Biochemist: The target is RsfS, the bacterial ribosomal silencing factor. Where does our 64-residue minibinder sit on it?

Structural biologist: On a surface made of strands, neighbouring loops and a helical stretch rich in aromatic residues. Every structure and binding outcome here is a computed prediction, with no measurement behind it.

Biochemist: The target sequence is: MRRPSSLQADAQSLPRRNPAHPVSPQVVVDAIVHLLDARKAADIVTIPLAGKSALADFMVIASGSSHRQVTALAELTLKELSGLGIRRVSVEGLPQADWVLIDAGDVIVHIFRPEVRAFYNLEKLWMAPTLPENAPTAH

The starting binder is: SKEEFRRRAKEAIELAKEFGEEEILERLEEILEEFERTGEITPPGKDFVRMALYYVKKLLRLRQ

Co-folded model of the target and the binder:
Amino acid sequence: MRRPSSLQADAQSLPRRNPAHPVSPQVVVDAIVHLLDARKAADIVTIPLAGKSALADFMVIASGSSHRQVTALAELTLKELSGLGIRRVSVEGLPQADWVLIDAGDVIVHIFRPEVRAFYNLEKLWMAPTLPENAPTAH
Amino acid sequence: SKEEFRRRAKEAIELAKEFGEEEILERLEEILEEFERTGEITPPGKDFVRMALYYVKKLLRLRQ
Repeated sequence: MRRPSSLQADAQSLPRRNPAHPVSPQVVVDAIVHLLDARKAADIVTIPLAGKSALADFMVIASGSSHRQVTALAELTLKELSGLGIRRVSVEGLPQADWVLIDAGDVIVHIFRPEVRAFYNLEKLWMAPTLPENAPTAH
Repeated sequence: SKEEFRRRAKEAIELAKEFGEEEILERLEEILEEFERTGEITPPGKDFVRMALYYVKKLLRLRQ
């Protein structure tokens, strides 16, 4: 169940799915992207999900060159989330680390081996157009 | 196991239909069809099924 702001400033009163943490989704994204970049993750992409999916506010996708690097990136991401005070985090794909999903509520992080990422092209699924053909700005 | 893979794929397909997740559904059906034809679980197929099942179950939780 979601209720956008009605009369207040547009972005300041965004409804929370779980009122679990005070950190904004953008701060979380910025911290994760910075960490992944600093640790040499490849092809880091951030996808805003507003108007596209109820799953989260943002999705971050990155690649690690090996199972070991995927695991290390995932562990570092979990440490970063903990340091930001985010406590309800779900993880899928460990210890195999062909693909790891980290769900921090408002932000979902995917870390892939490149062949898994390329084969299924997840960016296409979540970058699918919202109805942009309408003359007005639909969204 | 192959039995668990099939079970998870079918569950994800059912939920993807319920939520109208057309692109996820199409890919799940392709993966399950390939598995039924070859008897093989590919690593990308396994991961996609796990991811899709996670997502549709999250959508189910959020719908309440």

Our first swap is I31Q, in the binder's second helix. What happens?

Structural biologist: Ile31 has no steady contact with the target, yet the modelled interface deteriorates. Gln31 only grazes the target's Tyr120, and while some contacts appear elsewhere, the binder's Arg50 leaves the target's Trp99. These shifts offer no clear explanation.

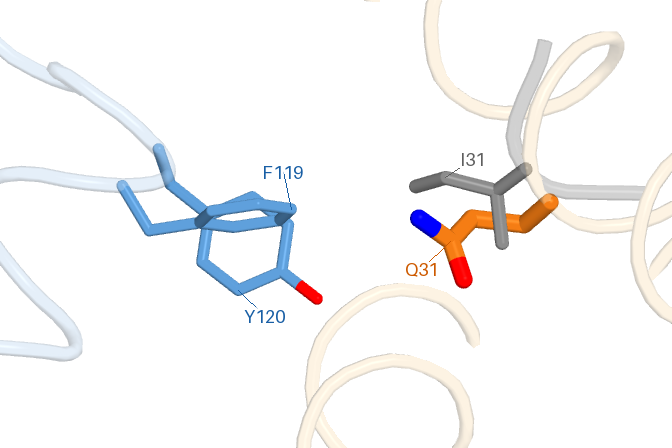
I31Q near the target's Phe119 and Tyr120, with the old side chain gray, the new one orange and target residues blue. Each close-up shows one of several predicted models, with close polar atoms joined by dashes; the text follows the consensus of the predictions, so the two can differ.

Biochemist: What about R27G, in the same helix?

Structural biologist: Arg27 brushes the target's Phe119 and Tyr120. With the swap, the modelled interface deteriorates. Gly27 makes no steady contact, and the binder's Arg50 again leaves the target's Trp99. Glycine's flexibility may also loosen the helix here.

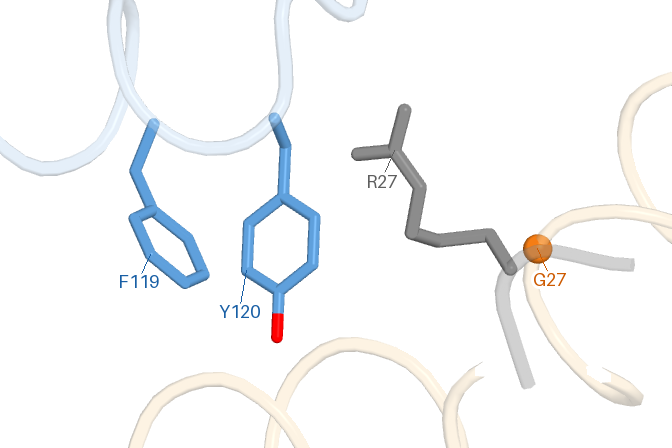
R27G beside the target's Phe119 and Tyr120.

Biochemist: And I31K?

Structural biologist: This also replaces the isoleucine with no steady target partner, and the modelled interface deteriorates, even though Lys31 reaches the target's Phe119. Since both polar replacements fare worse, Ile31 may help hold the binder's own helices together.

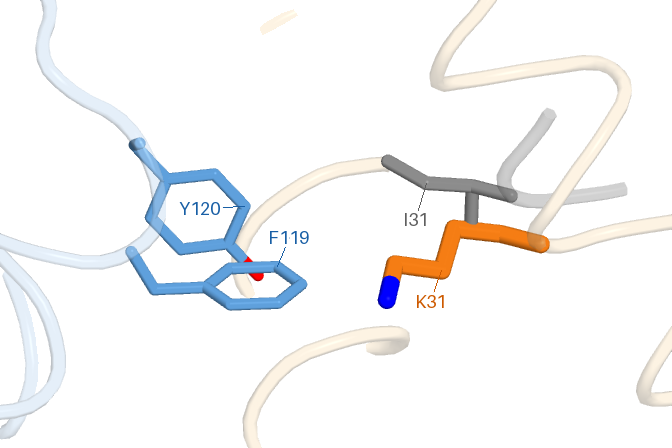
I31K with the target's Phe119 and Tyr120.

Biochemist: What does F48V do, in the binder's third helix?

Structural biologist: Phe48 rests against the target's Tyr120 and Leu125. Here the modelled interface deteriorates sharply. Val48 keeps neither contact, and the binder's Tyr54 and Tyr55 lose some packing too. Valine is probably too short to fill the ring's place.

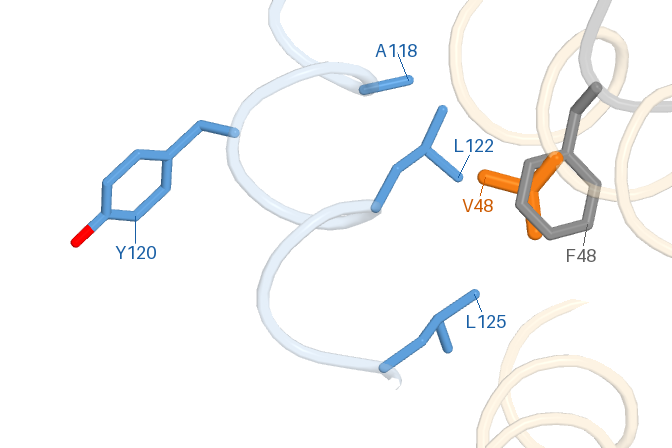
F48V among the target's Tyr120, Leu122 and Leu125.

Biochemist: How does Y54W fare?

Structural biologist: Tyr54 lies across the target's Ser90, Glu92, Leu101 and Asp103, hydrogen bonding to Asp103. The modelled interface deteriorates badly. Trp54 keeps that bond and reaches the target's Ile108, but abandons Ser90 and Glu92. The binder's Tyr55 and Lys58 each lose a hydrogen bond, suggesting that the larger ring unsettles its neighbours.

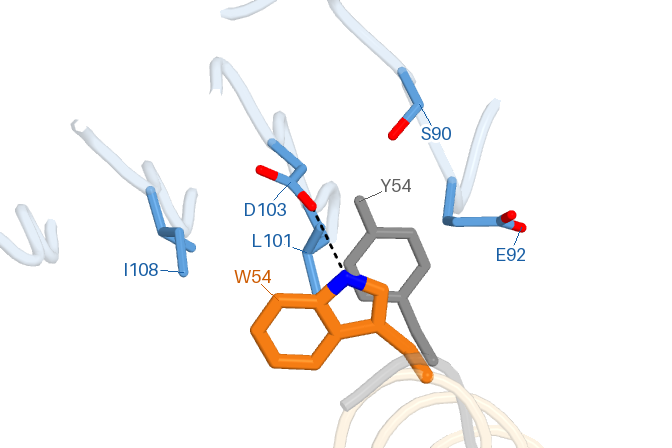
Y54W with the target's Ser90, Glu92, Leu101, Asp103 and Ile108.

Biochemist: What if D47Y and Y55D come together?

Structural biologist: Asp47 touches the target's Trp99, close to the like charge of Asp98. Tyr55 contacts the target's Leu55, Met59, Leu101, Trp126 and His110, hydrogen bonding to the histidine. The pair makes the modelled interface deteriorate severely. Tyr47 hydrogen bonds to Asp98 and reaches the target's Val116, while Asp55 retains only the target's Leu55. A charge in that greasy patch is a plausible cause, but the swaps are not tested separately.

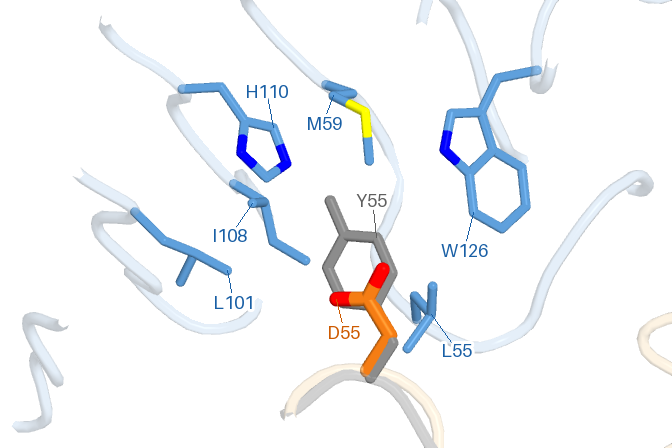
Y55D among the target's Leu55, Met59, Leu101, His110 and Trp126.

Biochemist: And Y55L on its own?

Structural biologist: It removes the same tyrosine, with its broad packing and its bond to the target's His110. The modelled interface improves, making this variant the current lead. The binder's new Leu55 touches just the target's Leu55 and Trp126. Perhaps a compact hydrophobic side chain fits more comfortably, and that hydrogen bond is dispensable.

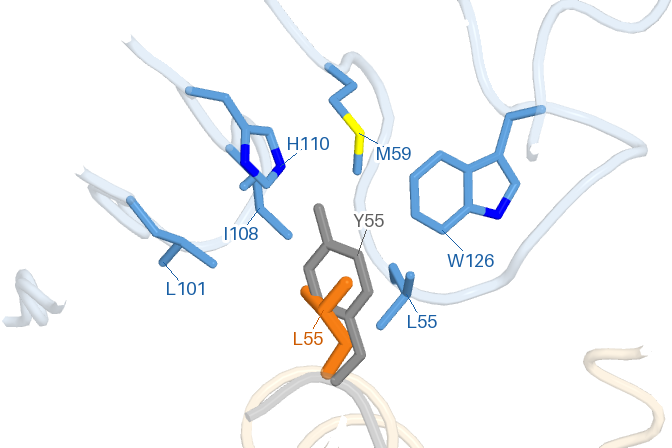
Y55L with the target's Leu55, Met59, Leu101, His110 and Trp126.

Biochemist: On that background, what comes of F48K?

Structural biologist: In the current lead, Phe48 leans on the target's Tyr120 and bonds to it through the backbone. A large deterioration of the modelled interface follows. Lys48 does reach the target's Trp99 and Tyr120, bonding to the latter's backbone. Taken with valine, this suggests the site wants a broad, nonpolar ring.

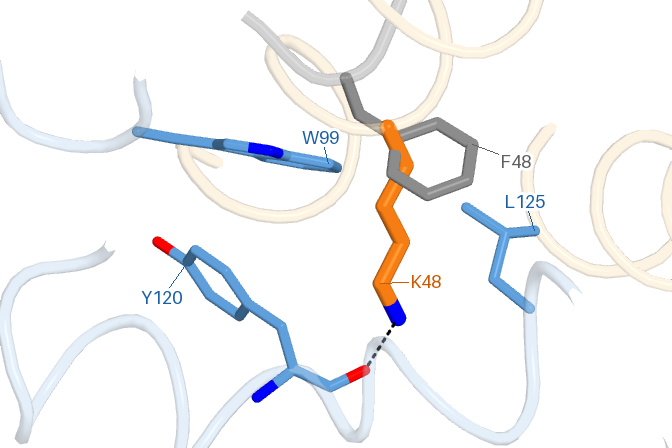
F48K beside the target's Trp99, Tyr120 and Leu125.

Biochemist: What about K58F, further along that helix?

Structural biologist: Lys58 forms a salt bridge with the target's Asp103 and hydrogen bonds to the backbone of the target's Leu55 and Gly105. The modelled interface deteriorates drastically. The variant cannot be placed reliably, so its contacts are unknown, but a phenyl ring could supply none of those polar interactions.

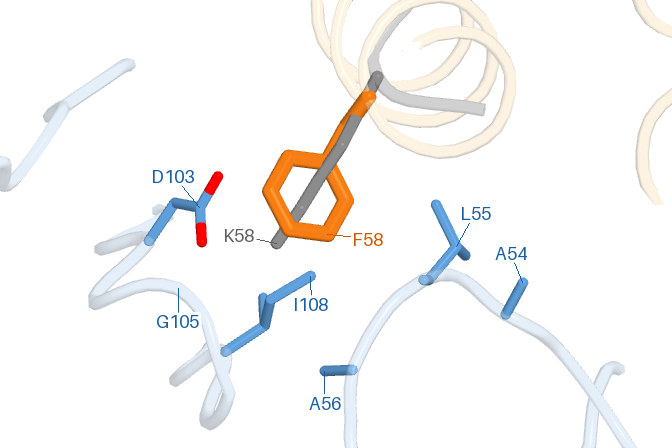
K58F, with the variant laid onto the earlier design's pose, near the target's Leu55, Asp103 and Gly105.

Biochemist: Back in the second helix, what does E23Q do?

Structural biologist: Glu23 lies against the target's Leu125. The modelled interface is essentially unchanged, and the current lead stays. Gln23 keeps that contact, with some reshuffling elsewhere, so the charge seems to matter little.

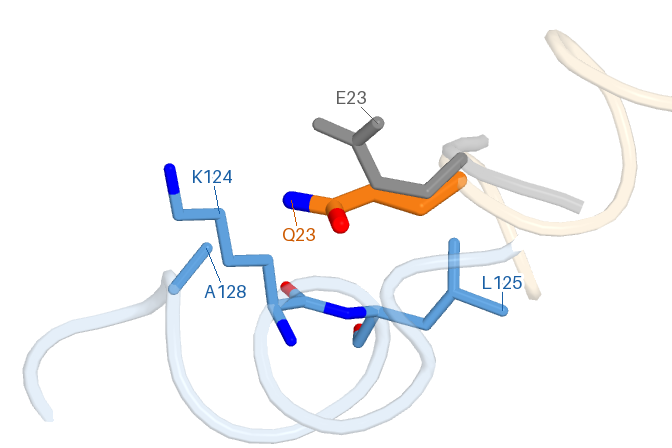
E23Q near the target's Lys124 and Leu125.

Biochemist: And M51D, in the third helix?

Structural biologist: Met51 nestles among the target's Trp99, His110, Tyr120 and Leu122. This time the modelled interface deteriorates steeply. The binder adopts a different pose, with Asp51 touching only Tyr120. A short, charged side chain is probably a poor match for this largely hydrophobic hollow.

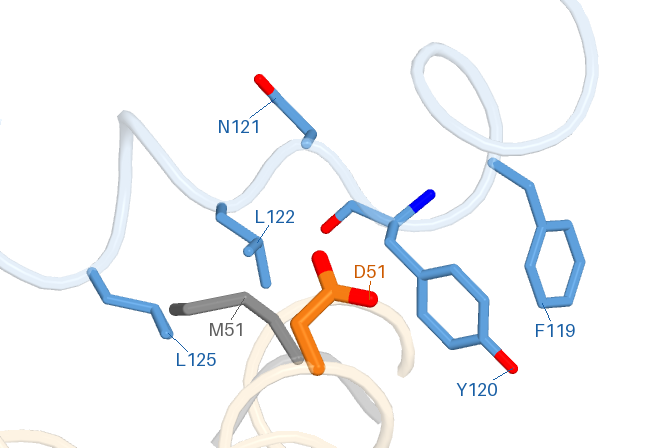
M51D, with the old binder laid onto the new pose, near the target's Phe119, Tyr120 and Leu122.

Biochemist: How does K58P compare with the current lead?

Structural biologist: It replaces the lysine that ties into the target's Asp103 and nearby backbone, and the modelled interface deteriorates greatly. Pro58 hardly reaches Asp103, and the binder's Tyr54 loses its bond there too. As with phenylalanine, the missing amine is the likely problem, and proline may also distort the helix.

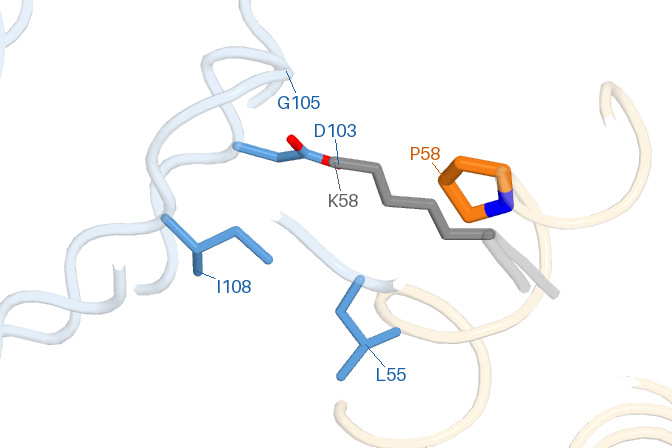
K58P beside the target's Leu55, Asp103 and Gly105.

Biochemist: What happens next door, with L59V?

Structural biologist: Leu59 covers the target's loop residues Ala54 and Leu55. The modelled interface deteriorates heavily. Val59 holds on to the target's Leu55 but loses Ala54, perhaps because its shape cannot span both.

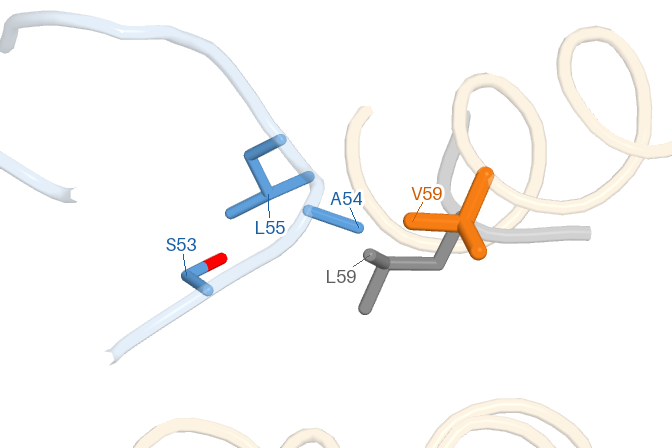
L59V against the target's Ser53, Ala54 and Leu55.

Biochemist: And L59I?

Structural biologist: Starting from the same leucine over the target's Ala54 and Leu55, the modelled interface again deteriorates sharply. Ile59 also misses Ala54. Isoleucine is the same size as leucine, so shape probably matters: like valine, it branches next to the backbone, which changes its reach and suits a helix less well.

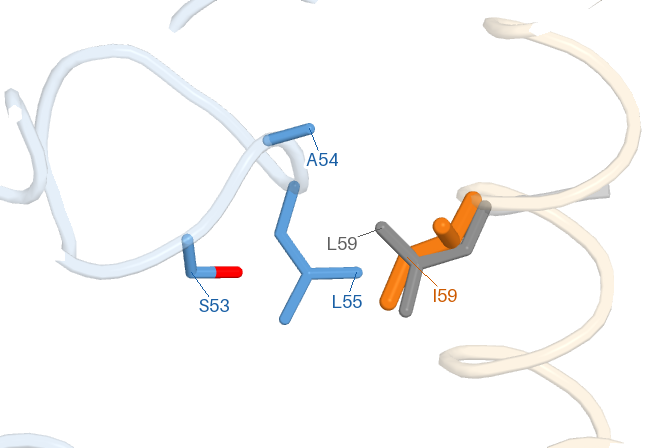
L59I with the target's Ser53, Ala54 and Leu55.

Biochemist: What does E23G give?

Structural biologist: Glu23 still rests on the target's Leu125. With glycine, the modelled interface improves, and the current lead now carries Y55L and E23G. Gly23 scarcely touches Leu125, but the binder's Glu21 gains a hydrogen bond to the target's Trp126. Since the similarly sized glutamine changes little, less bulk or more flexibility may let the adjoining loop settle.

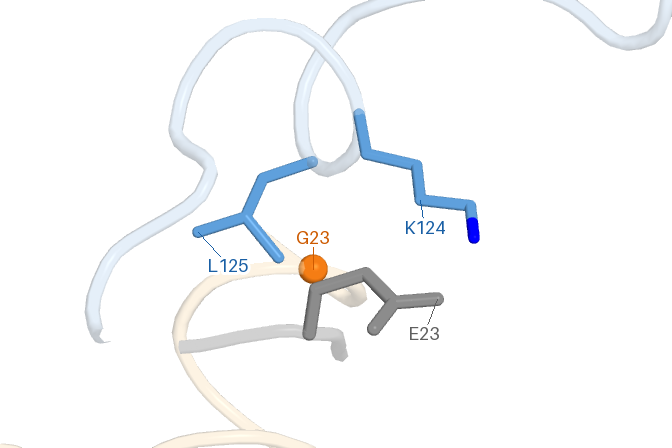
E23G near the target's Lys124 and Leu125.

Biochemist: What about R50W together with M51L?

Structural biologist: Here Arg50 makes a salt bridge with the target's Glu92 and touches Trp99, while Met51 contacts the target's Trp99, His110, Tyr120 and Leu122. The modelled interface deteriorates by a wide margin. Trp50 finds no steady partner, and Leu51 loses His110. The lost salt bridge may contribute, but either swap could be responsible.

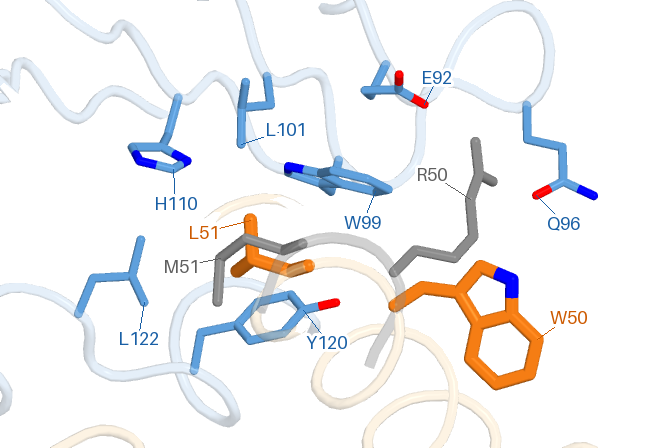
M51L and R50W with the target's Glu92, Trp99, His110, Tyr120 and Leu122.

Biochemist: And K57R, on the same helix?

Structural biologist: Lys57 has no steady hold on the target. The modelled interface stays about the same, and the swap is not kept. Arg57 has no steady contact either, as expected for a similar side chain away from the target.

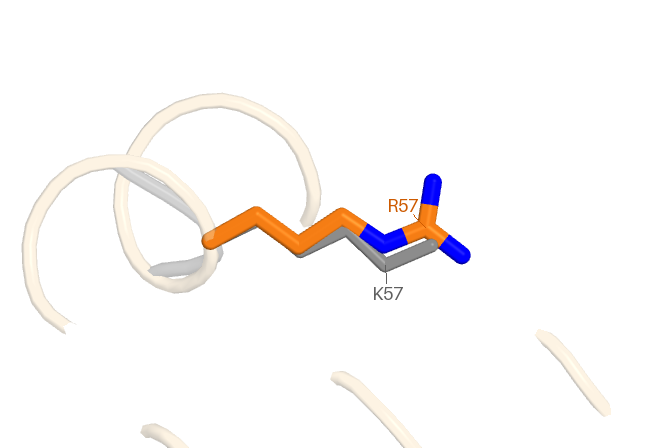
K57R, with no target residue close enough to be drawn.

Biochemist: How do P43R and D47N fare as a pair?

Structural biologist: Pro43 has no steady target contact. Asp47 touches the target's Trp99, bonds through its backbone to Tyr120 and sits near the negative Asp98. The modelled interface improves, and both swaps join the current lead. Arg43 and Asn47 only skim Asp98 and Tyr120, with Asn47 also brushing Trp99. The binder's Arg27 gains a bond to Tyr120's backbone, and its Phe48 and Met51 shift contacts. Less repulsion near Asp98 is a reasonable inference, though neither swap can take sole credit.

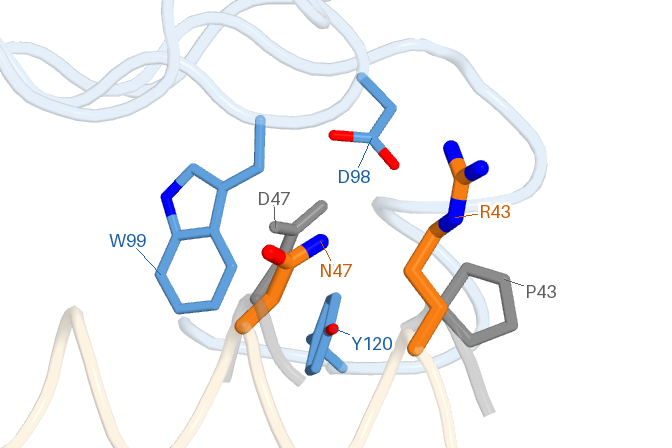
D47N and P43R near the target's Asp98, Trp99 and Tyr120.

Biochemist: What follows from I24W with M51Y?

Structural biologist: Ile24 touches the target's Trp126, and Met51 now lies against the target's Glu92, Trp99 and Leu101. The modelled interface deteriorates strongly. Trp24 spreads onto the target's Trp99, Leu122 and Leu125, while Tyr51 bonds to Trp99's backbone but loses Leu101. The binder's Glu21 also loses its bond to Trp126. The added rings may crowd the site, but their effects cannot be separated.

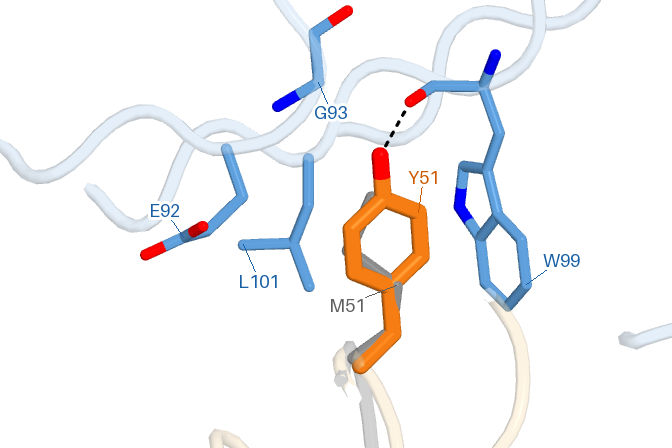
M51Y with the target's Glu92, Trp99 and Leu101.

Biochemist: Which design comes out best overall?

Structural biologist: The one carrying E23G, P43R, D47N and Y55L. Its modelled interface is confidently predicted and greatly improved over the start.

Its sequence is: SKEEFRRRAKEAIELAKEFGEEGILERLEEILEEFERTGEITRPGKNFVRMALYLVKKLLRLRQ

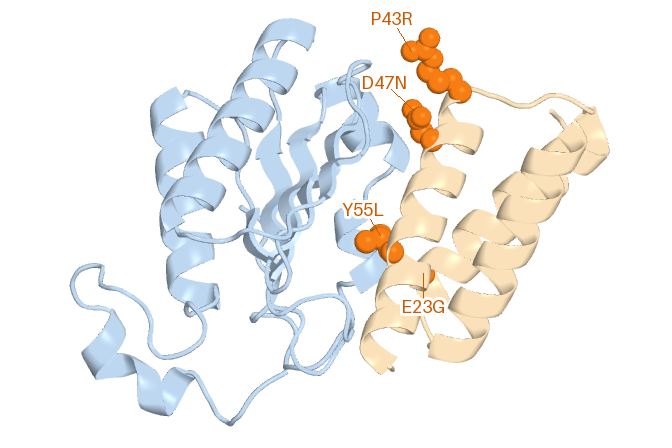
The whole final complex, with the target pale blue, the binder pale orange and the side chains that differ from the start as orange spheres.

Biochemist: So what does this target want from a binder?

Structural biologist: The predictions favor an interface carried by the binder's third helix. They favor aromatic Phe48 against the target's Trp99, Tyr120 and Leu125, flexible Met51 over Trp99 and Leu101, and leucines at 55 and 59 against the target's Leu55. Beside that hydrophobic core, the binder's Tyr54 and positively charged Lys58 both engage the target's Asp103.

At the edges, they favor glycine at binder position 23, keeping Arg27 and Ile31, and the Arg43 and Asn47 pair near the target's Asp98. They argue against charge at binder positions 48 and 51, and probably 55, as well as valine at 48, tryptophan at 54, valine or isoleucine at 59, and giving up the lysine at 58. Fit appears to matter more than how much of the target a side chain touches.